Side-chain requirements of a minibinder against cobalt-precorrin 5A hydrolase

The target is cobalt-precorrin 5A hydrolase from Candidatus Kentron sp. TC, possibly a single domain of it, with the sequence: MTSSHKIILGIGCDRGTSLETLETALDRALILARKTRDAVAGLATIDKKRDEPGLLALSARYGWPIRFYDAARLSKVAVPTPSEMVRGHMGTPGVSEAAAILAASVGTEGLLLKKWKCRGDDGKNVTVAIARVSA

The starting design is a 76-residue minibinder with the sequence: SIDEVLAPFSGGTQRTLRRLAAELTARIVAVDSIEETVAEMDKFFAANPELSGEEQRAVERVVQLMLHAIDKARGN

This is the structural model for those sequences.
Amino acid sequence: MTSSHKIILGIGCDRGTSLETLETALDRALILARKTRDAVAGLATIDKKRDEPGLLALSARYGWPIRFYDAARLSKVAVPTPSEMVRGHMGTPGVSEAAAILAASVGTEGLLLKKWKCRGDDGKNVTVAIARVSA
Amino acid sequence: SIDEVLAPFSGGTQRTLRRLAAELTARIVAVDSIEETVAEMDKFFAANPELSGEEQRAVERVVQLMLHAIDKARGN
């Protein structure tokens, strides 16, 4: 029963991303990090996604609290895989990595999974990063 | 548990999904990088196109559990 085995899932997602797409993305990310759902202590993302029904449903289904961070705070976190400016002007270098780092209270060495992107059957993109919670 | 993941499926389907999960797990254990793991997973499901989305998700969940058990047995 040590917190060193708990993880935070940092999530970036398109608006309107379904619960099913989120579940698929998270389960694949857990495989990549060699963890299970039982290891998850919570989710973290940008505050602009506070009203996303898929994220709220995910949180409710698995009992995972969500921590929200504003863009200014996320932008100050050093991350290994900064966001590219493609179709948006988010102003943050990597929502998934930065949120995971902040919520887990670790540096980049605490990332078990760097930003990993998954596209669901609903056509929506999800990015996931995983950080080990500091003891 | 694996039994809980597979419970919605018929007995014949449960056996098939368990075998497929064991095969994919073995392939994942045999590689050393996240990039190789993604490639093995993509190749595996492309070779099994008859799996429904629900069945594929079940295989992925079972793989997750099998990998955890292997890592725990190895002291990781």

The site centres on a target helix that presents the charged E20, D27 and R28 alongside the hydrophobic L30, I31 and L32. It continues through the loop residues R34 and T36 to R37, with L113 nearby. The binder meets this surface with its third and fourth helices. All structures and outcomes here are computational predictions, untested by experiment. Each design mutates the best binder so far, called the template, and is compared with it.

The first design carries T37L, in the third helix, where threonine rests against target L32. It ranks far worse. Leucine still touches L32, and the backbone of binder V29 gains a hydrogen bond to target R34. These contacts do not explain the drop, though the larger side chain may fit poorly here.

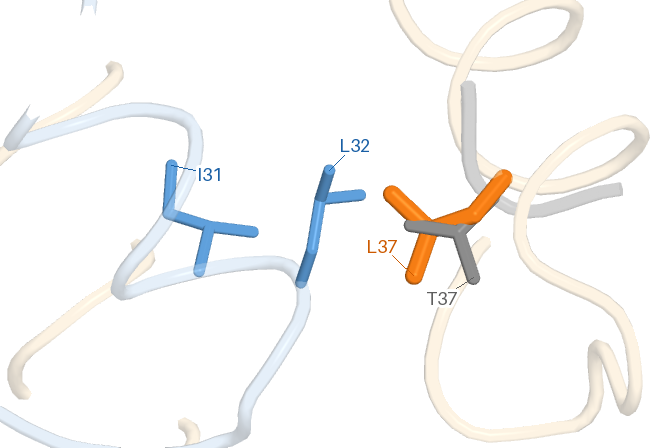
T37L near target I31 and L32, with the old side chain in gray, the new one in orange and target residues in blue. In every panel, a dashed line is a polar contact in that particular model; the discussion ignores those that don't recur across predictions.

M41V shortens a third-helix methionine that lies against target I31. Predicted binding is greatly reduced. Valine makes no consistent contact with the target, and binder I34 loses target L32, although binder R57 gains contacts with target T24 and D121. A short, branched side chain probably cannot span the distance that methionine covers.

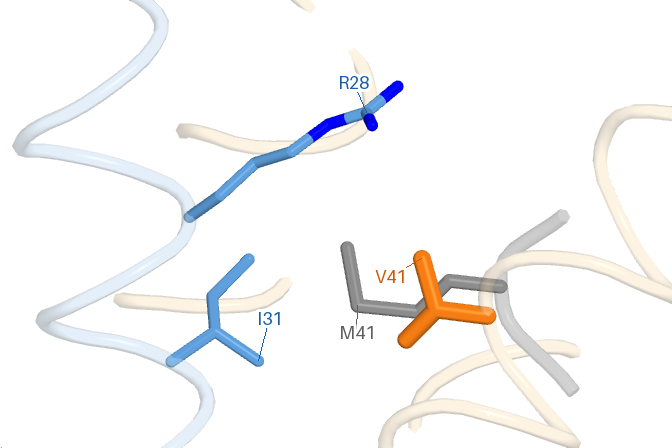
M41V with target R28 and I31.

In the fourth helix, D71S replaces an aspartate that forms a salt bridge with target R34. This mutation is predicted to diminish binding sharply, and the binder can no longer be placed reliably on the target. Serine is short and neutral, so the result suggests that the charge pair helps anchor this end of the helix.

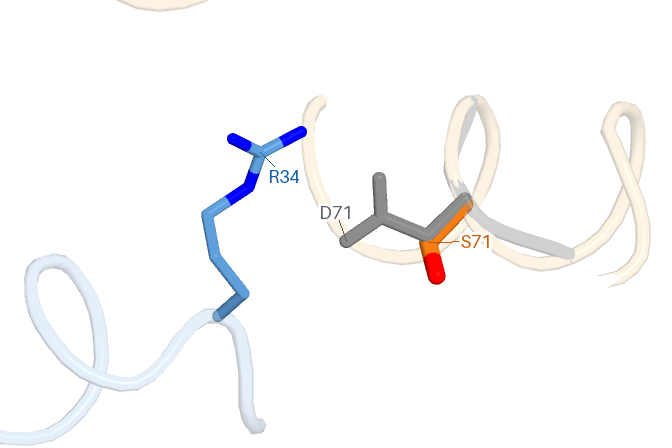
D71S, overlaid on the template's pose, with target R34.

Binder I34, in the third helix, touches target L32 and L113, and the next design makes the mutation I34D. It ranks worse. Aspartate keeps only L32, while elsewhere binder V38 reaches target W116 and contacts along the fourth helix shift. The likely cost is a charge placed against a hydrophobic surface that cannot compensate for its lost water.

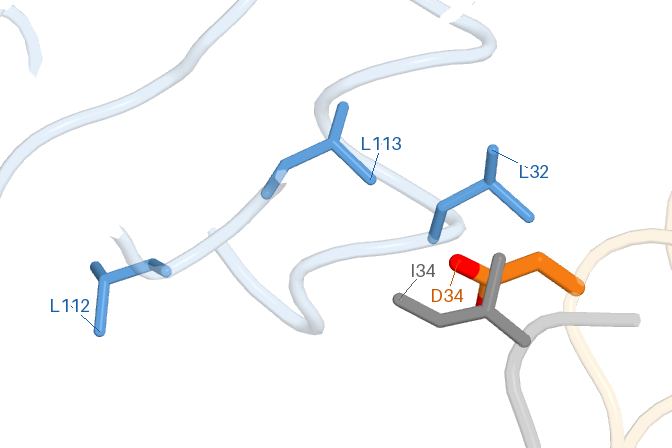
I34D with target L32, L112 and L113.

R61K+D71E alters two fourth-helix residues while preserving their charges. Binder R61 lies against target D27 and R37, close to the like charge of the latter, and binder D71 pairs with target R34. Predicted binding is much reduced. Lysine loses the packing but remains near the positive R37, and glutamate touches R34 without a salt bridge. Binder Q64 also loses its hold on target T36 and R37. Side-chain geometry seems to matter as well as charge, although the two mutations cannot be separated.

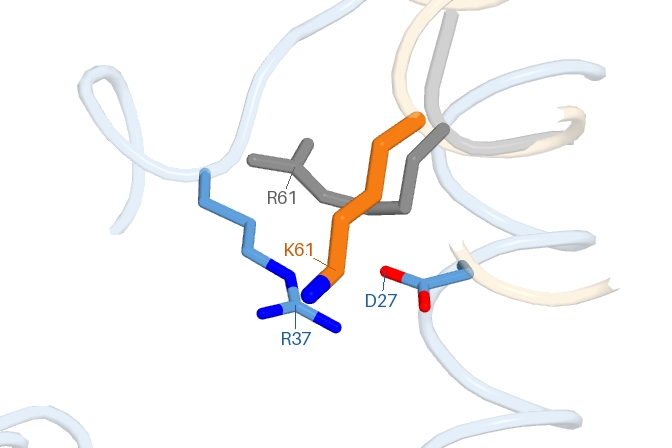
R61K with target D27 and R37.

F45L+Q64L combines a third-helix position that has no consistent target contact with a well-connected one in the fourth helix. Binder Q64 hydrogen bonds to target D27 and the backbone of target R37, and touches target L30 and T36. The pair ranks worse. L45 only grazes target R28, while L64 lies against target L30 and I31 but cannot make the hydrogen bonds. Their loss is a plausible cause, though F45L may contribute.

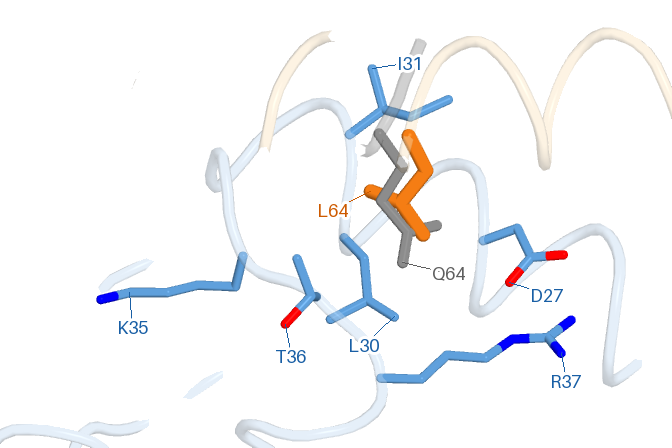
Q64L with target D27, L30, I31, K35, T36 and R37.

T37L+H68L changes the threonine beside target L32 together with a fourth-helix histidine that rests on target T36. The design ranks far worse, and no dependable binding arrangement emerges. Since T37L is already damaging alone, the result says little about position 68.

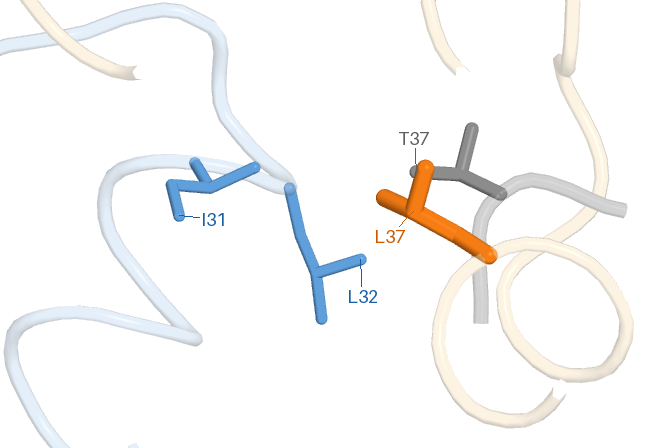
T37L, from the double mutant, with target I31 and L32.

In M41Q+L65F, the methionine being replaced contacts target I31, and the fourth-helix leucine only brushes target T36. Together the mutations are predicted to diminish binding strongly. Glutamine still reaches I31, phenylalanine remains marginal at T36, and binder R61 loses target D27. A polar amide may be a poor partner for isoleucine, but the added bulk at position 65 could also be responsible.

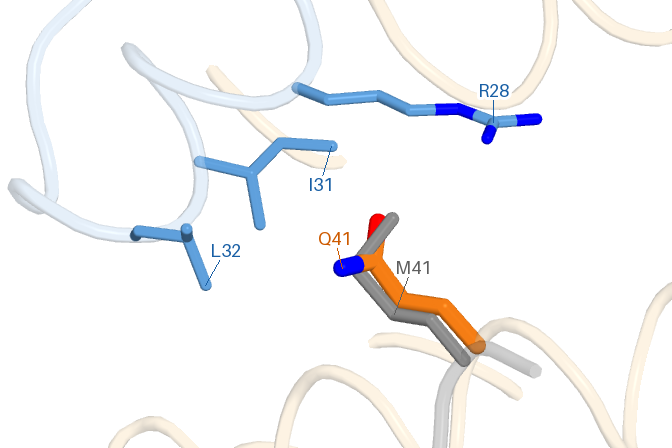
M41Q with target R28, I31 and L32.

H68L is next made alone, replacing the histidine against target T36. Predicted binding is improved, and this design becomes the template. Leucine keeps the T36 contact, perhaps suiting the threonine methyl group better than a polar ring does. Elsewhere, binder V38, M41 and R57 gain target W116, L32 and E23 respectively, while binder I34 loses target L113 and binder R61 loses target D27. A small resettling of the whole interface may therefore share in the gain.

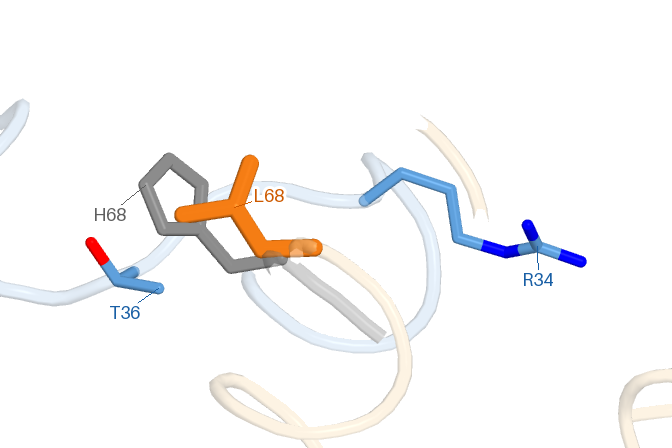
H68L with target R34 and T36.

Q56Y introduces an aromatic ring in the fourth helix, where glutamine lightly touches target T24 and R28. It ranks far worse than the new template. Tyrosine finds no lasting partner, and binder V38 loses target W116. The ring may be ill suited to this polar edge, but the contacts hardly account for so large an effect.

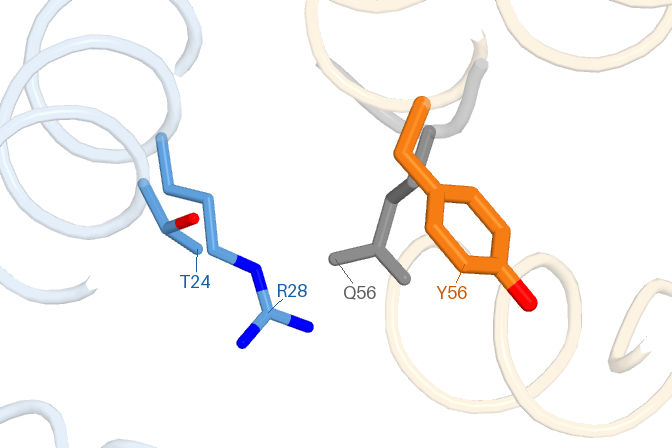
Q56Y with target T24 and R28.

Binder M41 now lies against target R28, I31 and L32, and M41R gives this position a positive charge. Predicted binding is severely reduced, and the placement of the binder becomes uncertain. Arginine would bring its charge up to hydrophobic side chains and another arginine, which probably disfavors the complex on both grounds.

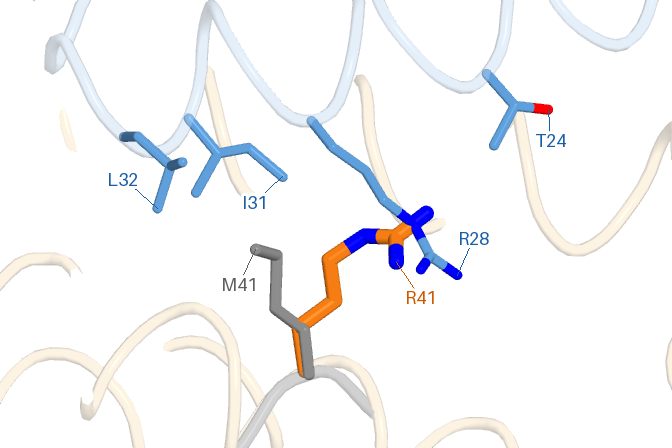
M41R, overlaid on the template's pose, with target T24, R28, I31 and L32.

E60D shortens a fourth-helix glutamate that forms a salt bridge with target R28, touches target I31 and sits near the like charge of target D27. The design ranks far worse. Aspartate retains the bridge and the I31 contact, and binder Q56 gains a hydrogen bond to R28. However, binder D42 loses its own bridge to R28, binder V38 loses target W116, and binder Q64 loses a hydrogen bond to the backbone of target D27. Keeping the charge pair with a shorter side chain may pull the surrounding interface out of alignment.

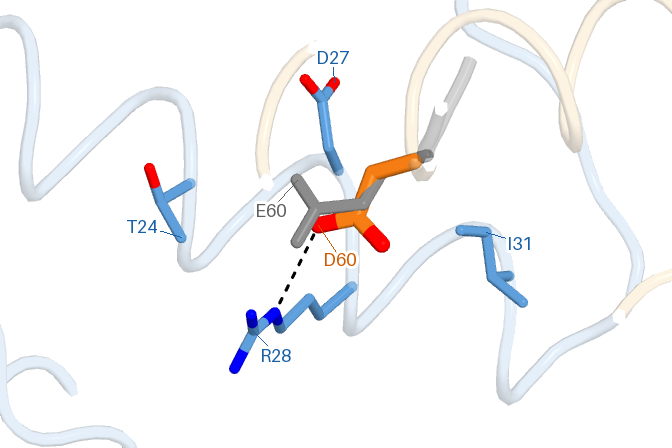
E60D with target T24, D27, R28 and I31.

M41I+Q64A replaces the methionine against target R28, I31 and L32, and the glutamine that hydrogen bonds to target D27 and R37 and touches target L30 and T36. Predicted binding is reduced. Isoleucine keeps R28 and I31 but not L32. Alanine only skims target I31, K35 and T36, although binder L65 settles against T36. Both positions give up interactions, so either could account for the decline.

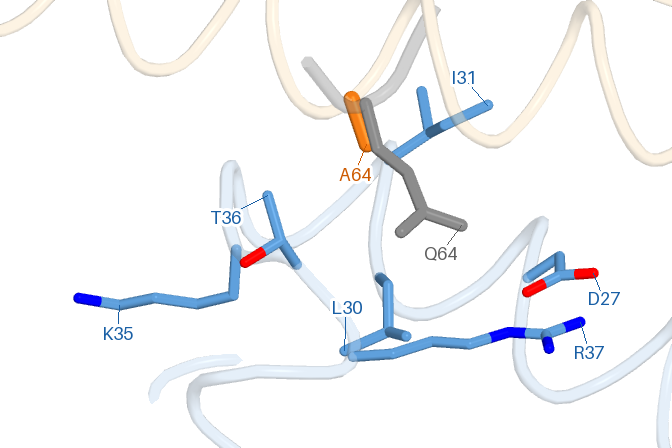
Q64A with target D27, L30, I31, K35, T36 and R37.

Q56R+E60L changes the glutamine that brushes target T24 and R28, and the glutamate that pairs with R28 between target D27 and I31. The combination is predicted to boost binding and becomes the template. R56 forms a salt bridge with target D121, L60 lies across D27, R28 and I31, and binder R57 gains target T24. Leucine gives up a salt bridge, but it plausibly relieves repulsion from D27 and covers the helix with a nonpolar surface. Neither mutation is tested alone, so the gain belongs to the pair.

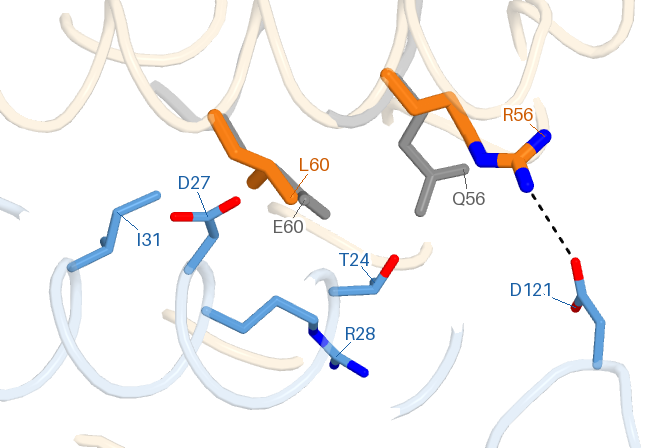
Q56R+E60L with target T24, D27, R28, I31 and D121.

V63F enlarges a fourth-helix valine that touches target I31. It ranks far worse. Phenylalanine still meets I31, but binder L60 no longer does, and binder V38 and R57 lose target W116 and T24. The ring probably takes up too much room and displaces its neighbours.

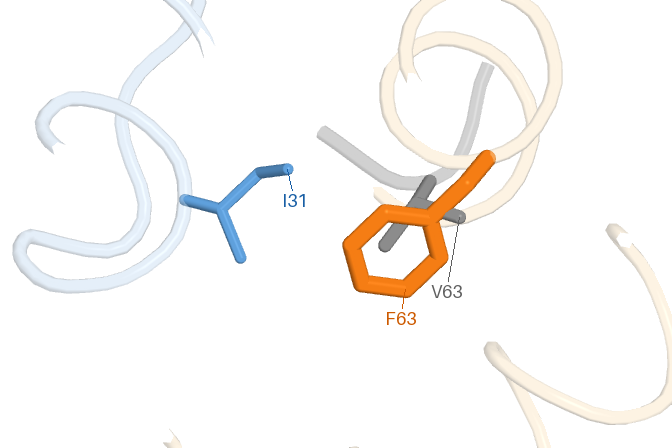
V63F with target I31.

E54D shortens a fourth-helix glutamate that has no persistent contact with the target. Predicted binding is essentially unchanged, and the template is retained. Aspartate likewise makes no lasting contact, consistent with a position outside the interface.

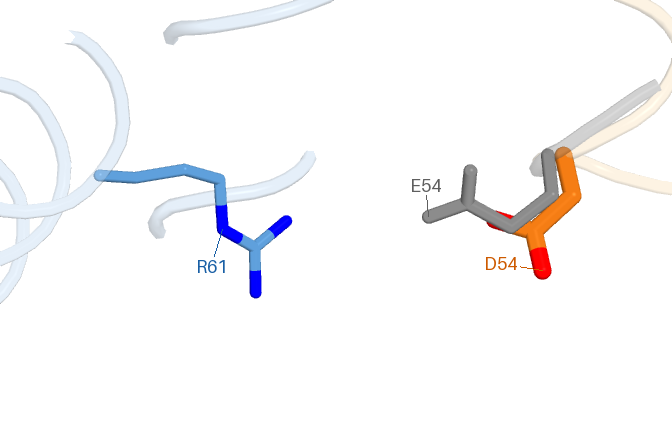
E54D with a neighbouring residue, R61.

The best design overall carries Q56R+E60L+H68L. It ranks far better than the starting design, and its interface is predicted with confidence. Its sequence is: SIDEVLAPFSGGTQRTLRRLAAELTARIVAVDSIEETVAEMDKFFAANPELSGEERRAVLRVVQLMLLAIDKARGN

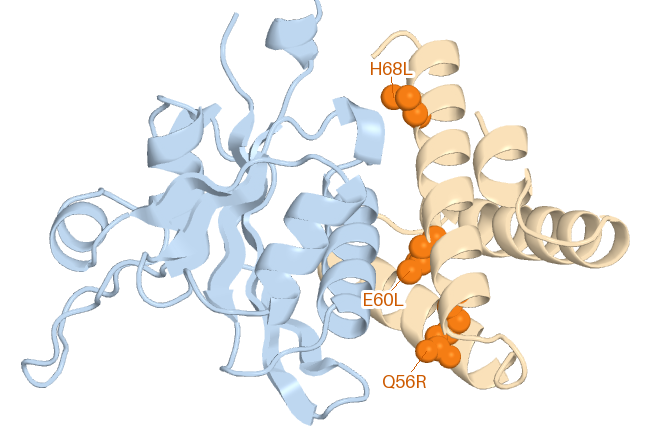
The final complex, with the target in pale blue, the binder in pale orange and side chains that differ from the start as orange spheres.

For this target, the predictions favor a closely fitted, largely nonpolar cover over I31 and L32. The binder supplies it through I34, T37, V38, M41, L60 and V63, with the long, uncharged methionine preferred at 41 and small side chains at 37 and 63. Leucine is favored at binder position 68, against target T36. Around this core, the preferred design uses glutamine at 64 to hydrogen bond with target D27 and the backbone of R37, and aspartate at 71 to pair with target R34. Binder D42 and R57 add salt bridges to target R28 and E23, and arginine at 56, supported only in combination with leucine at 60, reaches target D121. The predictions disfavor aspartate at binder positions 34 and 60, valine or arginine at 41, extra bulk at 37 or 63, tyrosine at 56, and loss of the charge at 71.